Engineer: How does a small protein grip an exposed strand edge, where backbone groups need hydrogen bonds and the greasy side chains nearby need cover? That is the problem this site poses on UspA, a universal stress protein from Actinomycetes.

Target: MDGKPVIVGVDGSPDSLRALRWAADYAQLVGAPLEAVITWEVETLYATTFAGAWDTTAVEQRHREFLDEAVTTALGDGAQVRTRVEKGNASEVLVRASEDAQMVVVGSRGHGGFAGMMLGSVSQHLVTHARCPVLVLPHKDRTKQ

Starting minibinder: MELEVEEFELGGKTYLTILAFHPNGEVVILIIPSDVPESEDVLEYFVKKFSKSNYEKFIRERFERRRRRR

Modelled complex:
Amino acid sequence: MDGKPVIVGVDGSPDSLRALRWAADYAQLVGAPLEAVITWEVETLYATTFAGAWDTTAVEQRHREFLDEAVTTALGDGAQVRTRVEKGNASEVLVRASEDAQMVVVGSRGHGGFAGMMLGSVSQHLVTHARCPVLVLPHKDRTKQ
Amino acid sequence: MELEVEEFELGGKTYLTILAFHPNGEVVILIIPSDVPESEDVLEYFVKKFSKSNYEKFIRERFERRRRRR
């Protein structure tokens, strides 16, 4: 617990906003830093069509703006949250982050998991390989799935 | 409010799974690897936040098993 952060994965869904609020409550209670992480990947087709010419700066900026808005929506202005925009597969990014985290918080299937499963293949990969506790917030309204 | 607690094994590791059902309709799943030292603080947070009637006995037994595995 010596300064290790609580890390929350954010994709902008209502589930990830709930995850952000839960992570903030826990981090405040235990006096831990809070880090909010959003991930993005380049579509394979776009990568092969525009190899070497694709400017990812605009994509990263849009994700940063989206993440900043999500933090404000969930936690209000002035929240003490470190934000990170990471290129890569969400499961792999979060597993790597868990090596230096005291907890990883995620919404359900926030990584394109199989519909109807509480723990999709991405969430299952995270929970089985994580080096810290993982807190999952399932979708609140099952009828919208 | 309810807490459901289960253990499972995967790849030779034991995991503690806590399902918490909040009266406001929220459901939370906490998965804790048995070999992670920070688990006690997380468990105490959940006991404080959700319920401790049934859970207090389980916490004692969980801590006893962790000690014996060491």
């Amino acid at each position: 617990m010596d300064g290790k952060p609580v890390i929350v994965g954010v994709d902008g869904s209502p589930d990830s906003l709930r995850a952000l609020r839960w992570a903030a409550d826990y981090a405040q209670l235990v006096g831990a830093p809070l880090e909010a992480v959003i991930t993005w990947e380049v579509e394979t087709l776009y990568a092969t069509t525009f190899a070497g010419a694709w400017d990812t700066t605009a994509v990263e900026q849009r994700h940063r703006e989206f993440l900043d808005e999500a933090v404000t929506t969930a936690l209000g202005d002035g929240a003490q949250v470190r934000t990170r925009v990471e290129k890569g597969n969400a499961s792999e990014v979060l597993v790597r982050a868990s090596e230096d985290a005291q907890m990883v918080v995620v919404g359900s299937r926030g990584h394109g998991g199989f519909a109807g499963m509480m723990l999709g293949s991405v969430s299952q990969h995270l929970v089985t390989h994580a080096r810290c506790p993982v807190l999952v917030l399932p979708h609140k309204d099952r009828t919208k799935q | 409010m309810e807490l459901e607690v289960e253990e499972f094994e995967l790849g030779g590791k034991t995991y503690l799974t806590i399902l918490a059902f909040h009266p406001n309709g929220e459901v939370v799943i906490l998965i804790i690897p048995s070999d992670v030292p920070e688990s006690e603080d997380v468990l105490e947070y959940f006991v404080k936040k959700f319920s401790k009637s049934n859970y207090e006995k389980f916490i004692r037994e969980r801590f006893e098993r962790r000690r014996r595995r060491r």

Analyst: The binder's third strand pairs with that edge, Ile29 and Ile31 hydrogen-bonding to the backbone of target Val136 and Val134. Its first helix lies against target Trp22, Tyr26 and Leu29. Every structure and effect on binding here is a computed estimate, not a measurement.

Engineer: What does p.Lys13Thr/p.Val27Thr/p.Glu38Ala do to the binder?

Analyst: It ranks about level, so the starting design remains the parent. Thr13 removes a positive charge near target Arg131, but Ala38 gives up a salt bridge to target Lys4, so the effects may cancel. Thr27, shaped like valine, still rests on target Pro138.

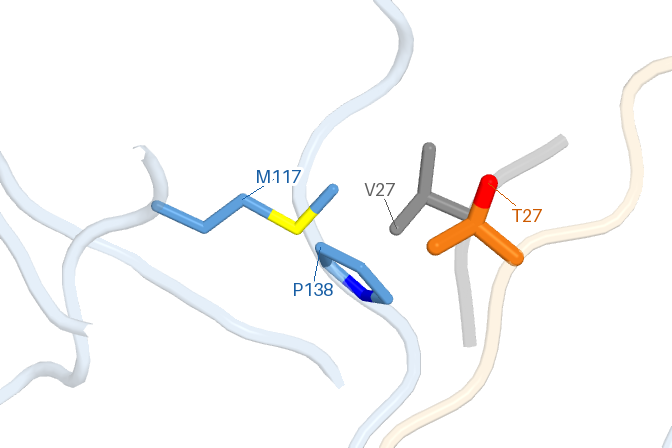
The change p.Val27Thr beside target Met117 and Pro138, with the old side chain gray, the new one orange and target residues blue. In every panel, a dashed line is a polar contact in that particular model; a bond that most other predictions lack is treated as absent in the text.

Engineer: And p.Gly25Asp/p.Glu38Gly/p.Tyr45Glu?

Analyst: That ranks better and becomes the parent. In the first helix, position 45 trades packing against target Tyr26 and Leu29 for Val30, while binder Lys49 now reaches target Leu29 and Val30. Neither Asp25 nor Gly38 holds a steady contact. The helix may sit more comfortably, though no change is isolated.

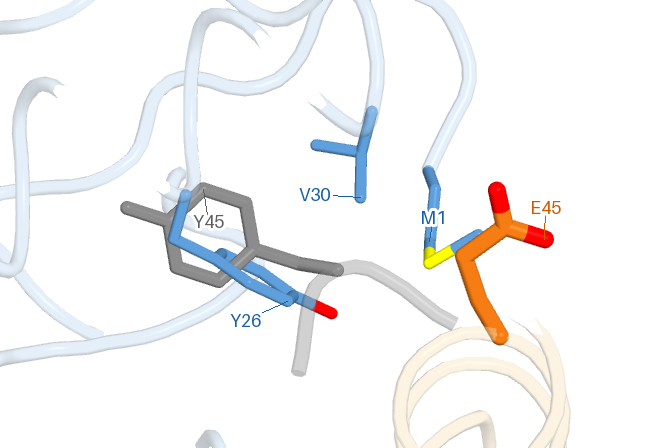
The change p.Tyr45Glu near target Met1, Tyr26 and Val30, with the old binder laid onto the new pose.

Engineer: What about p.Ile32Met/p.Glu45Leu/p.Phe58Trp?

Analyst: It ranks far worse, with no reliable placement on the target. The parent's Ile32 touches target Pro133 and Glu45 touches target Val30, while Phe58 has no steady partner. Flexible methionine might support the paired strand less well than branched isoleucine.

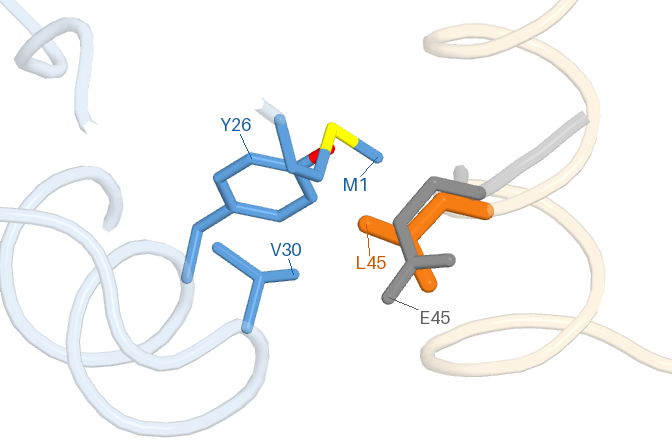
The change p.Glu45Leu with target Met1, Tyr26 and Val30.

Engineer: How does p.Leu10Ile/p.Glu26Arg/p.Ile31Glu fare?

Analyst: It comes out far behind in the prediction, without a trustworthy pose. Arg26 puts a like charge where glutamate paired with target Arg18, and Glu31 puts a charge where isoleucine covered target Val127. Either could be costly, as could reshaping Leu10 against target Gln124 and Thr128.

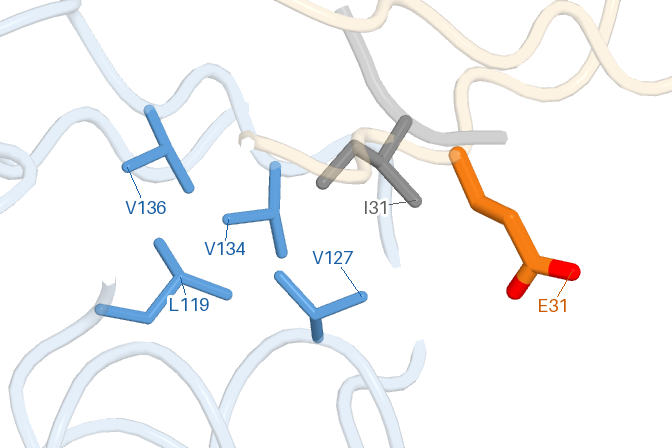
The change p.Ile31Glu among target Leu119, Val127, Val134 and Val136.

Engineer: Take p.Glu4Arg/p.Val42Glu/p.Lys48Glu.

Analyst: This is predicted to bind far worse, and its position is uncertain. Of these residues, only Val42 steadily touches the target in the parent, at Gln102 and Pro133. Partly burying a carboxylate there is a plausible penalty.

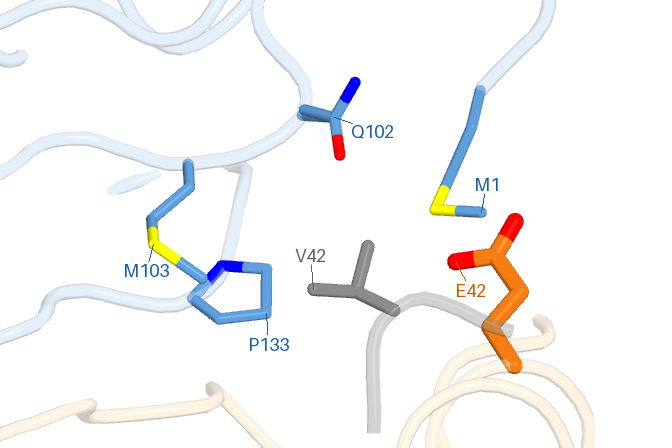
The change p.Val42Glu near target Gln102, Met103 and Pro133, with the variant laid onto the parent's pose.

Engineer: What happens with p.Glu4Arg/p.Glu26Asp/p.Leu30Val?

Analyst: The modelled interface deteriorates sharply, leaving no dependable pose. Asp26 shortens the acid that pairs with target Arg18, and Val30 shortens the side chain lying on target Leu135. Both sit in the pairing strand, and this variant cannot separate them.

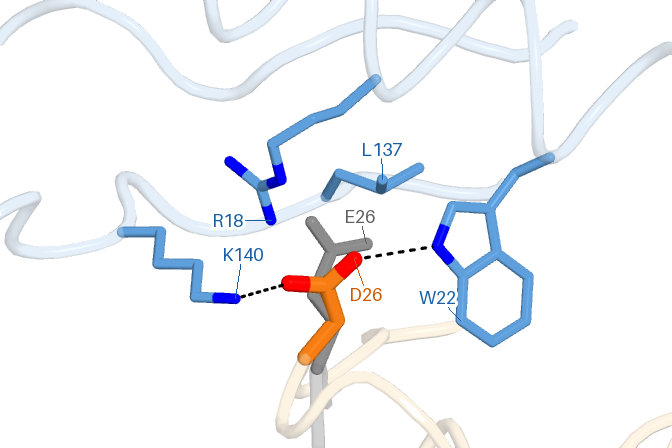
The change p.Glu26Asp with target Arg18, Trp22, Leu137 and Lys140.

Engineer: And p.Tyr15His/p.Leu30His/p.Phe46Leu?

Analyst: It ranks far worse, with no convincing complex. The parent's Tyr15 covers target Val127, Leu30 covers target Leu135, and Phe46 spans target Trp22, Tyr26 and Leu135. Smaller or more polar replacements probably leave this greasy surface poorly matched.

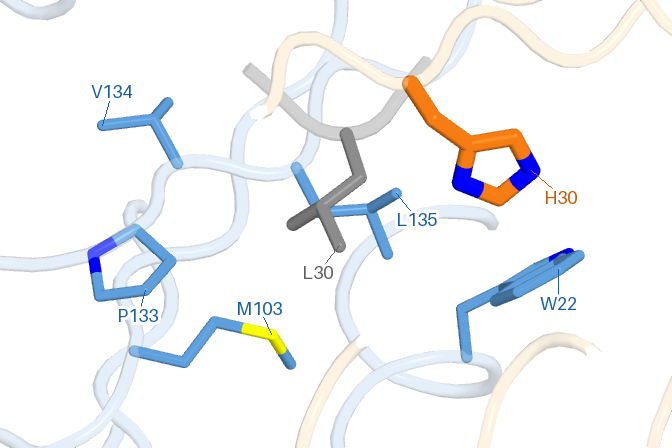
The change p.Leu30His near target Trp22, Met103 and Leu135.

Engineer: How about p.Leu30His/p.Val36Ile/p.Ser39Asp?

Analyst: Again the variant falls far behind and cannot be placed reliably. Val36 and Ser39 had rested on target Arg131 and Pro133. Each variant replacing Leu30 has lost its pose, suggesting that leucine's fit against target Leu135 matters, although other changes always accompany it.

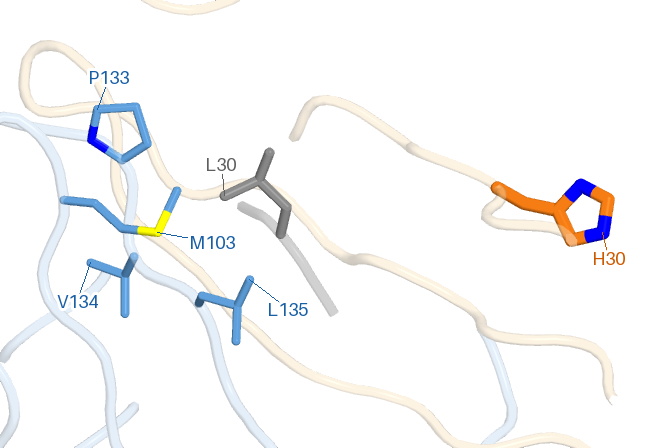
The change p.Leu30His near target Met103 and Leu135, with the variant laid onto the parent's pose.

Engineer: What of p.Leu19Val/p.Asp35Asn/p.Val42Ile?

Analyst: It is predicted to bind far worse, with no credible pose. In the parent, Leu19 meets target Phe114, Asp35 grazes target Arg131, and Val42 meets target Gln102 and Pro133. Isoleucine might crowd that last spot, but the contacts don't explain so large a loss.

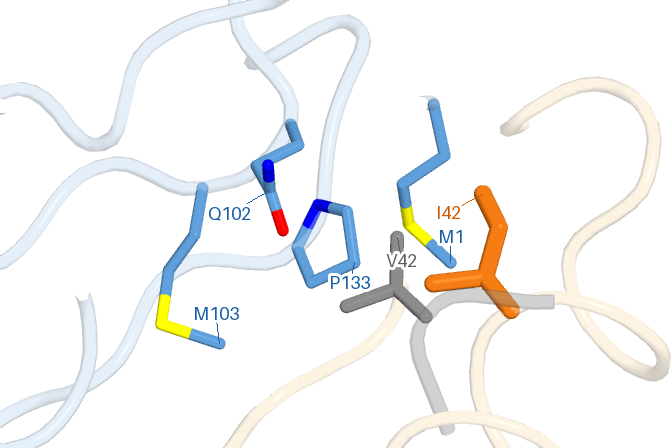
The change p.Val42Ile with target Met1, Gln102, Met103 and Pro133.

Engineer: Consider p.Glu4Gln/p.Ser39Asn/p.Arg62Tyr.

Analyst: That ranks worse. Asn39 touches target Pro133 as serine did, and positions 4 and 62 still lack steady contacts. Binder Tyr15 swaps packing on target Val127 for a hydrogen bond to the backbone of target Thr128. The cause is unclear.

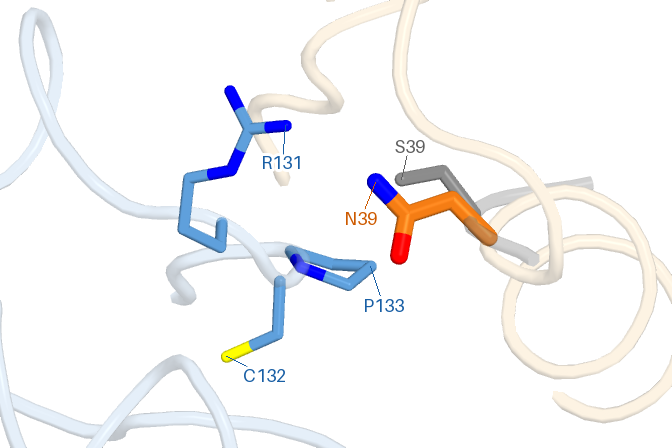
The change p.Ser39Asn beside target Arg131, Cys132 and Pro133.

Engineer: And p.Glu4Arg/p.Leu19Ile/p.Phe46Tyr?

Analyst: The prediction is essentially unchanged, and the parent stays. Tyr46 keeps phenylalanine's contacts with target Trp22, Tyr26 and Leu135, while Ile19 lets go of target Phe114. Arg4 is tolerated away from the interface, which points to its companions in the earlier losses.

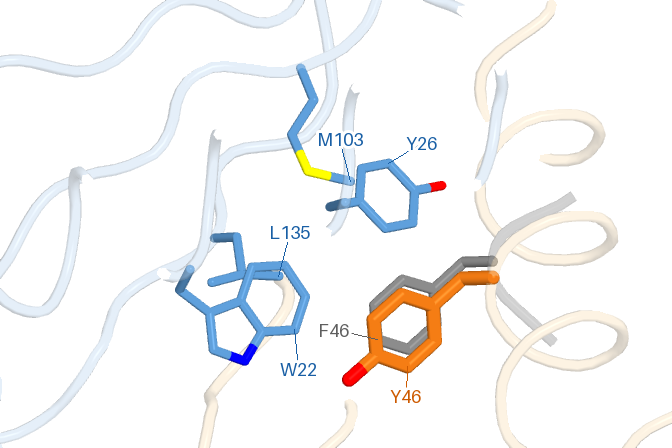
The change p.Phe46Tyr among target Trp22, Tyr26, Met103 and Leu135.

Engineer: Where does p.His22Tyr/p.Glu26Asp/p.Arg60Asp land?

Analyst: Far ahead in the prediction, and it becomes the parent. Tyr22 keeps histidine's hydrogen bond to target Trp22 and adds packing against it. Asp26 bridges to target Lys140 as well as Arg18, while position 60 still has no steady partner. The credit cannot be divided, but Asp26 being acceptable here makes p.Leu30Val the likelier cause of their earlier joint loss.

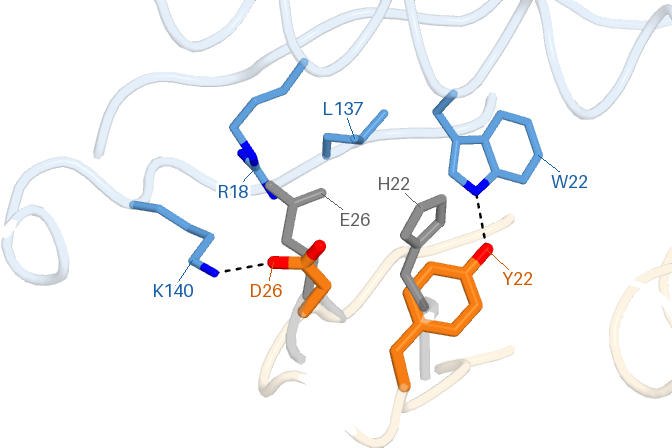
The changes p.Glu26Asp and p.His22Tyr with target Arg18, Trp22, Leu137 and Lys140.

Engineer: What does p.Asp26Asn/p.Glu45Gln/p.Ser53Thr give?

Analyst: A variant that ranks far worse. Neutral Asn26 hydrogen-bonds to target Lys140 but forfeits the salt bridges, and Thr53 loses serine's contact with target Leu29. Gln45 adds hydrogen bonds to target Tyr26 and Gln102, evidently without compensating. I suspect the missing charge at 26.

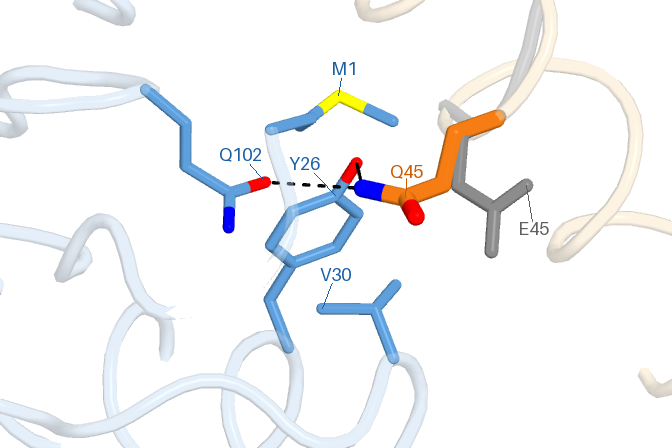
The change p.Glu45Gln with target Met1, Tyr26, Val30 and Gln102.

Engineer: And p.Lys49Val/p.Ser53Val/p.Tyr55Phe?

Analyst: The modelled interface improves, making this the parent. Val49 adds target Tyr26 to its contacts with Leu29 and Val30. Position 53 moves from target Leu29 to Trp22, Asp25 and Tyr26. Phe55 settles on target Arg21, Trp22 and Leu137, where tyrosine had no steady hold. Together they probably shield the target helix's nonpolar face better, although binder Tyr22 and Phe46 lose some packing.

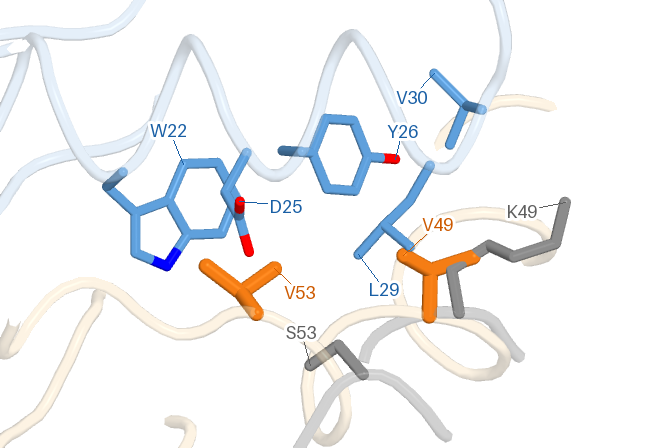
The changes p.Lys49Val and p.Ser53Val along target Trp22, Asp25, Tyr26, Leu29 and Val30.

Engineer: How does p.Leu10Trp/p.Phe46Tyr/p.Phe58Met compare?

Analyst: It comes out far behind. Trp10 leaves target Gln124 and Val127 for Phe114, and Tyr46 leaves target Trp22, Tyr26 and Leu135 for Met103. Position 58 stays without a steady contact. Since an earlier parent tolerated Tyr46, the bulky tryptophan may be displacing the binder.

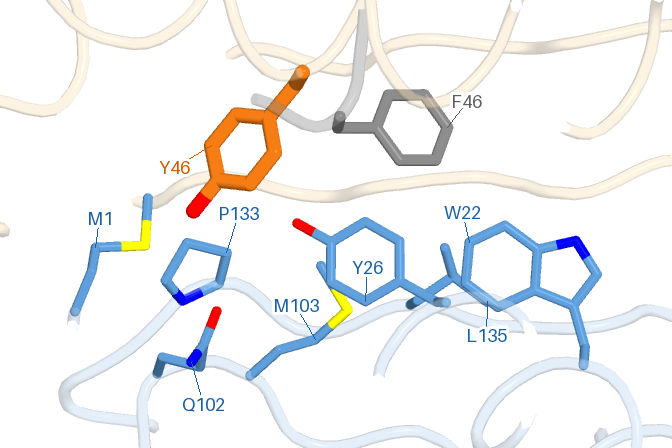
The change p.Phe46Tyr near target Trp22, Tyr26, Met103 and Leu135.

Engineer: What about p.Leu10Tyr/p.Val42Gln/p.Ile59Ser?

Analyst: It is predicted to bind far worse. Tyr10 hydrogen-bonds to target Gln124 and reaches Phe114 and Thr128, but abandons Val127. Gln42 loses target Gln102, and Ser59 loses target Arg21. As with Trp10, binder Pro33 and Ser39 slip off target Cys132 and Pro133, hinting that a large ring at 10 shifts the interface.

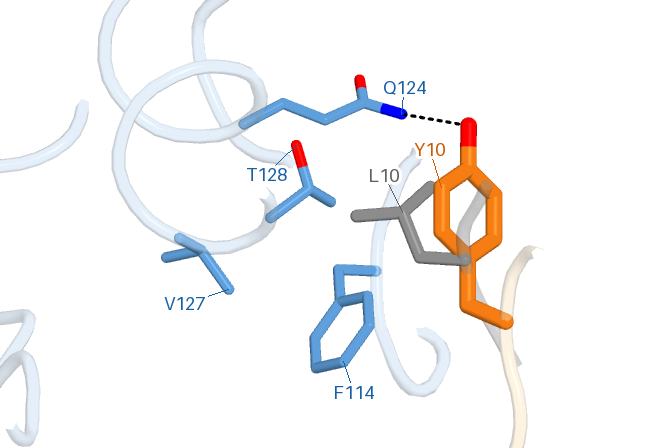
The change p.Leu10Tyr with target Phe114, Gln124, Val127 and Thr128.

Engineer: Which design is best overall?

Analyst: The one carrying p.His22Tyr/p.Gly25Asp/p.Glu26Asp/p.Glu38Gly/p.Tyr45Glu/p.Lys49Val/p.Ser53Val/p.Tyr55Phe/p.Arg60Asp. It ranks far better than the start, with a confidently predicted interface.

Final sequence: MELEVEEFELGGKTYLTILAFYPNDDVVILIIPSDVPGSEDVLEEFVKVFSKVNFEKFIDERFERRRRRR

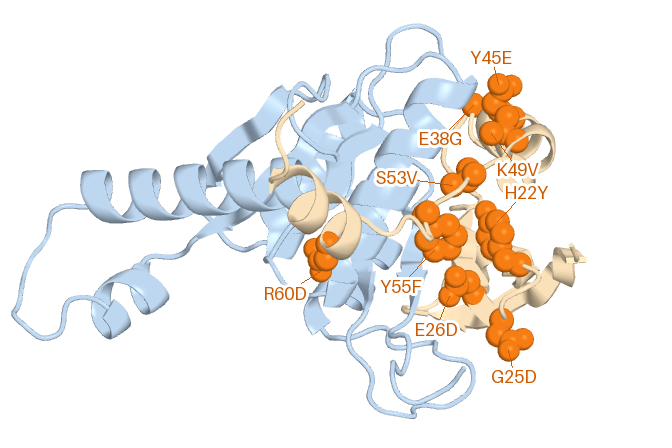
The whole final complex, with the target pale blue, the binder pale orange and side chains that differ from the start as orange spheres.

Engineer: So what does this target want from a binder?

Analyst: The predictions favor a strand paired with target Val134 and Val136, with binder Leu30 and Ile31 covering target Leu135 and Val127. They favor an acid at binder position 26 between target Arg18 and Lys140, and a hydrogen-bonding ring at 22 beside target Trp22. Around the target helix bearing Trp22 and Tyr26, they favor an aromatic at 46 and nonpolar Val49, Val53 and Phe55.

They disfavor large rings at binder position 10, removing the acid at 26, shrinking Leu30, polar side chains at 30 or 31, and anything tried larger than valine at 42. These changes all come in groups, so each preference remains an inference.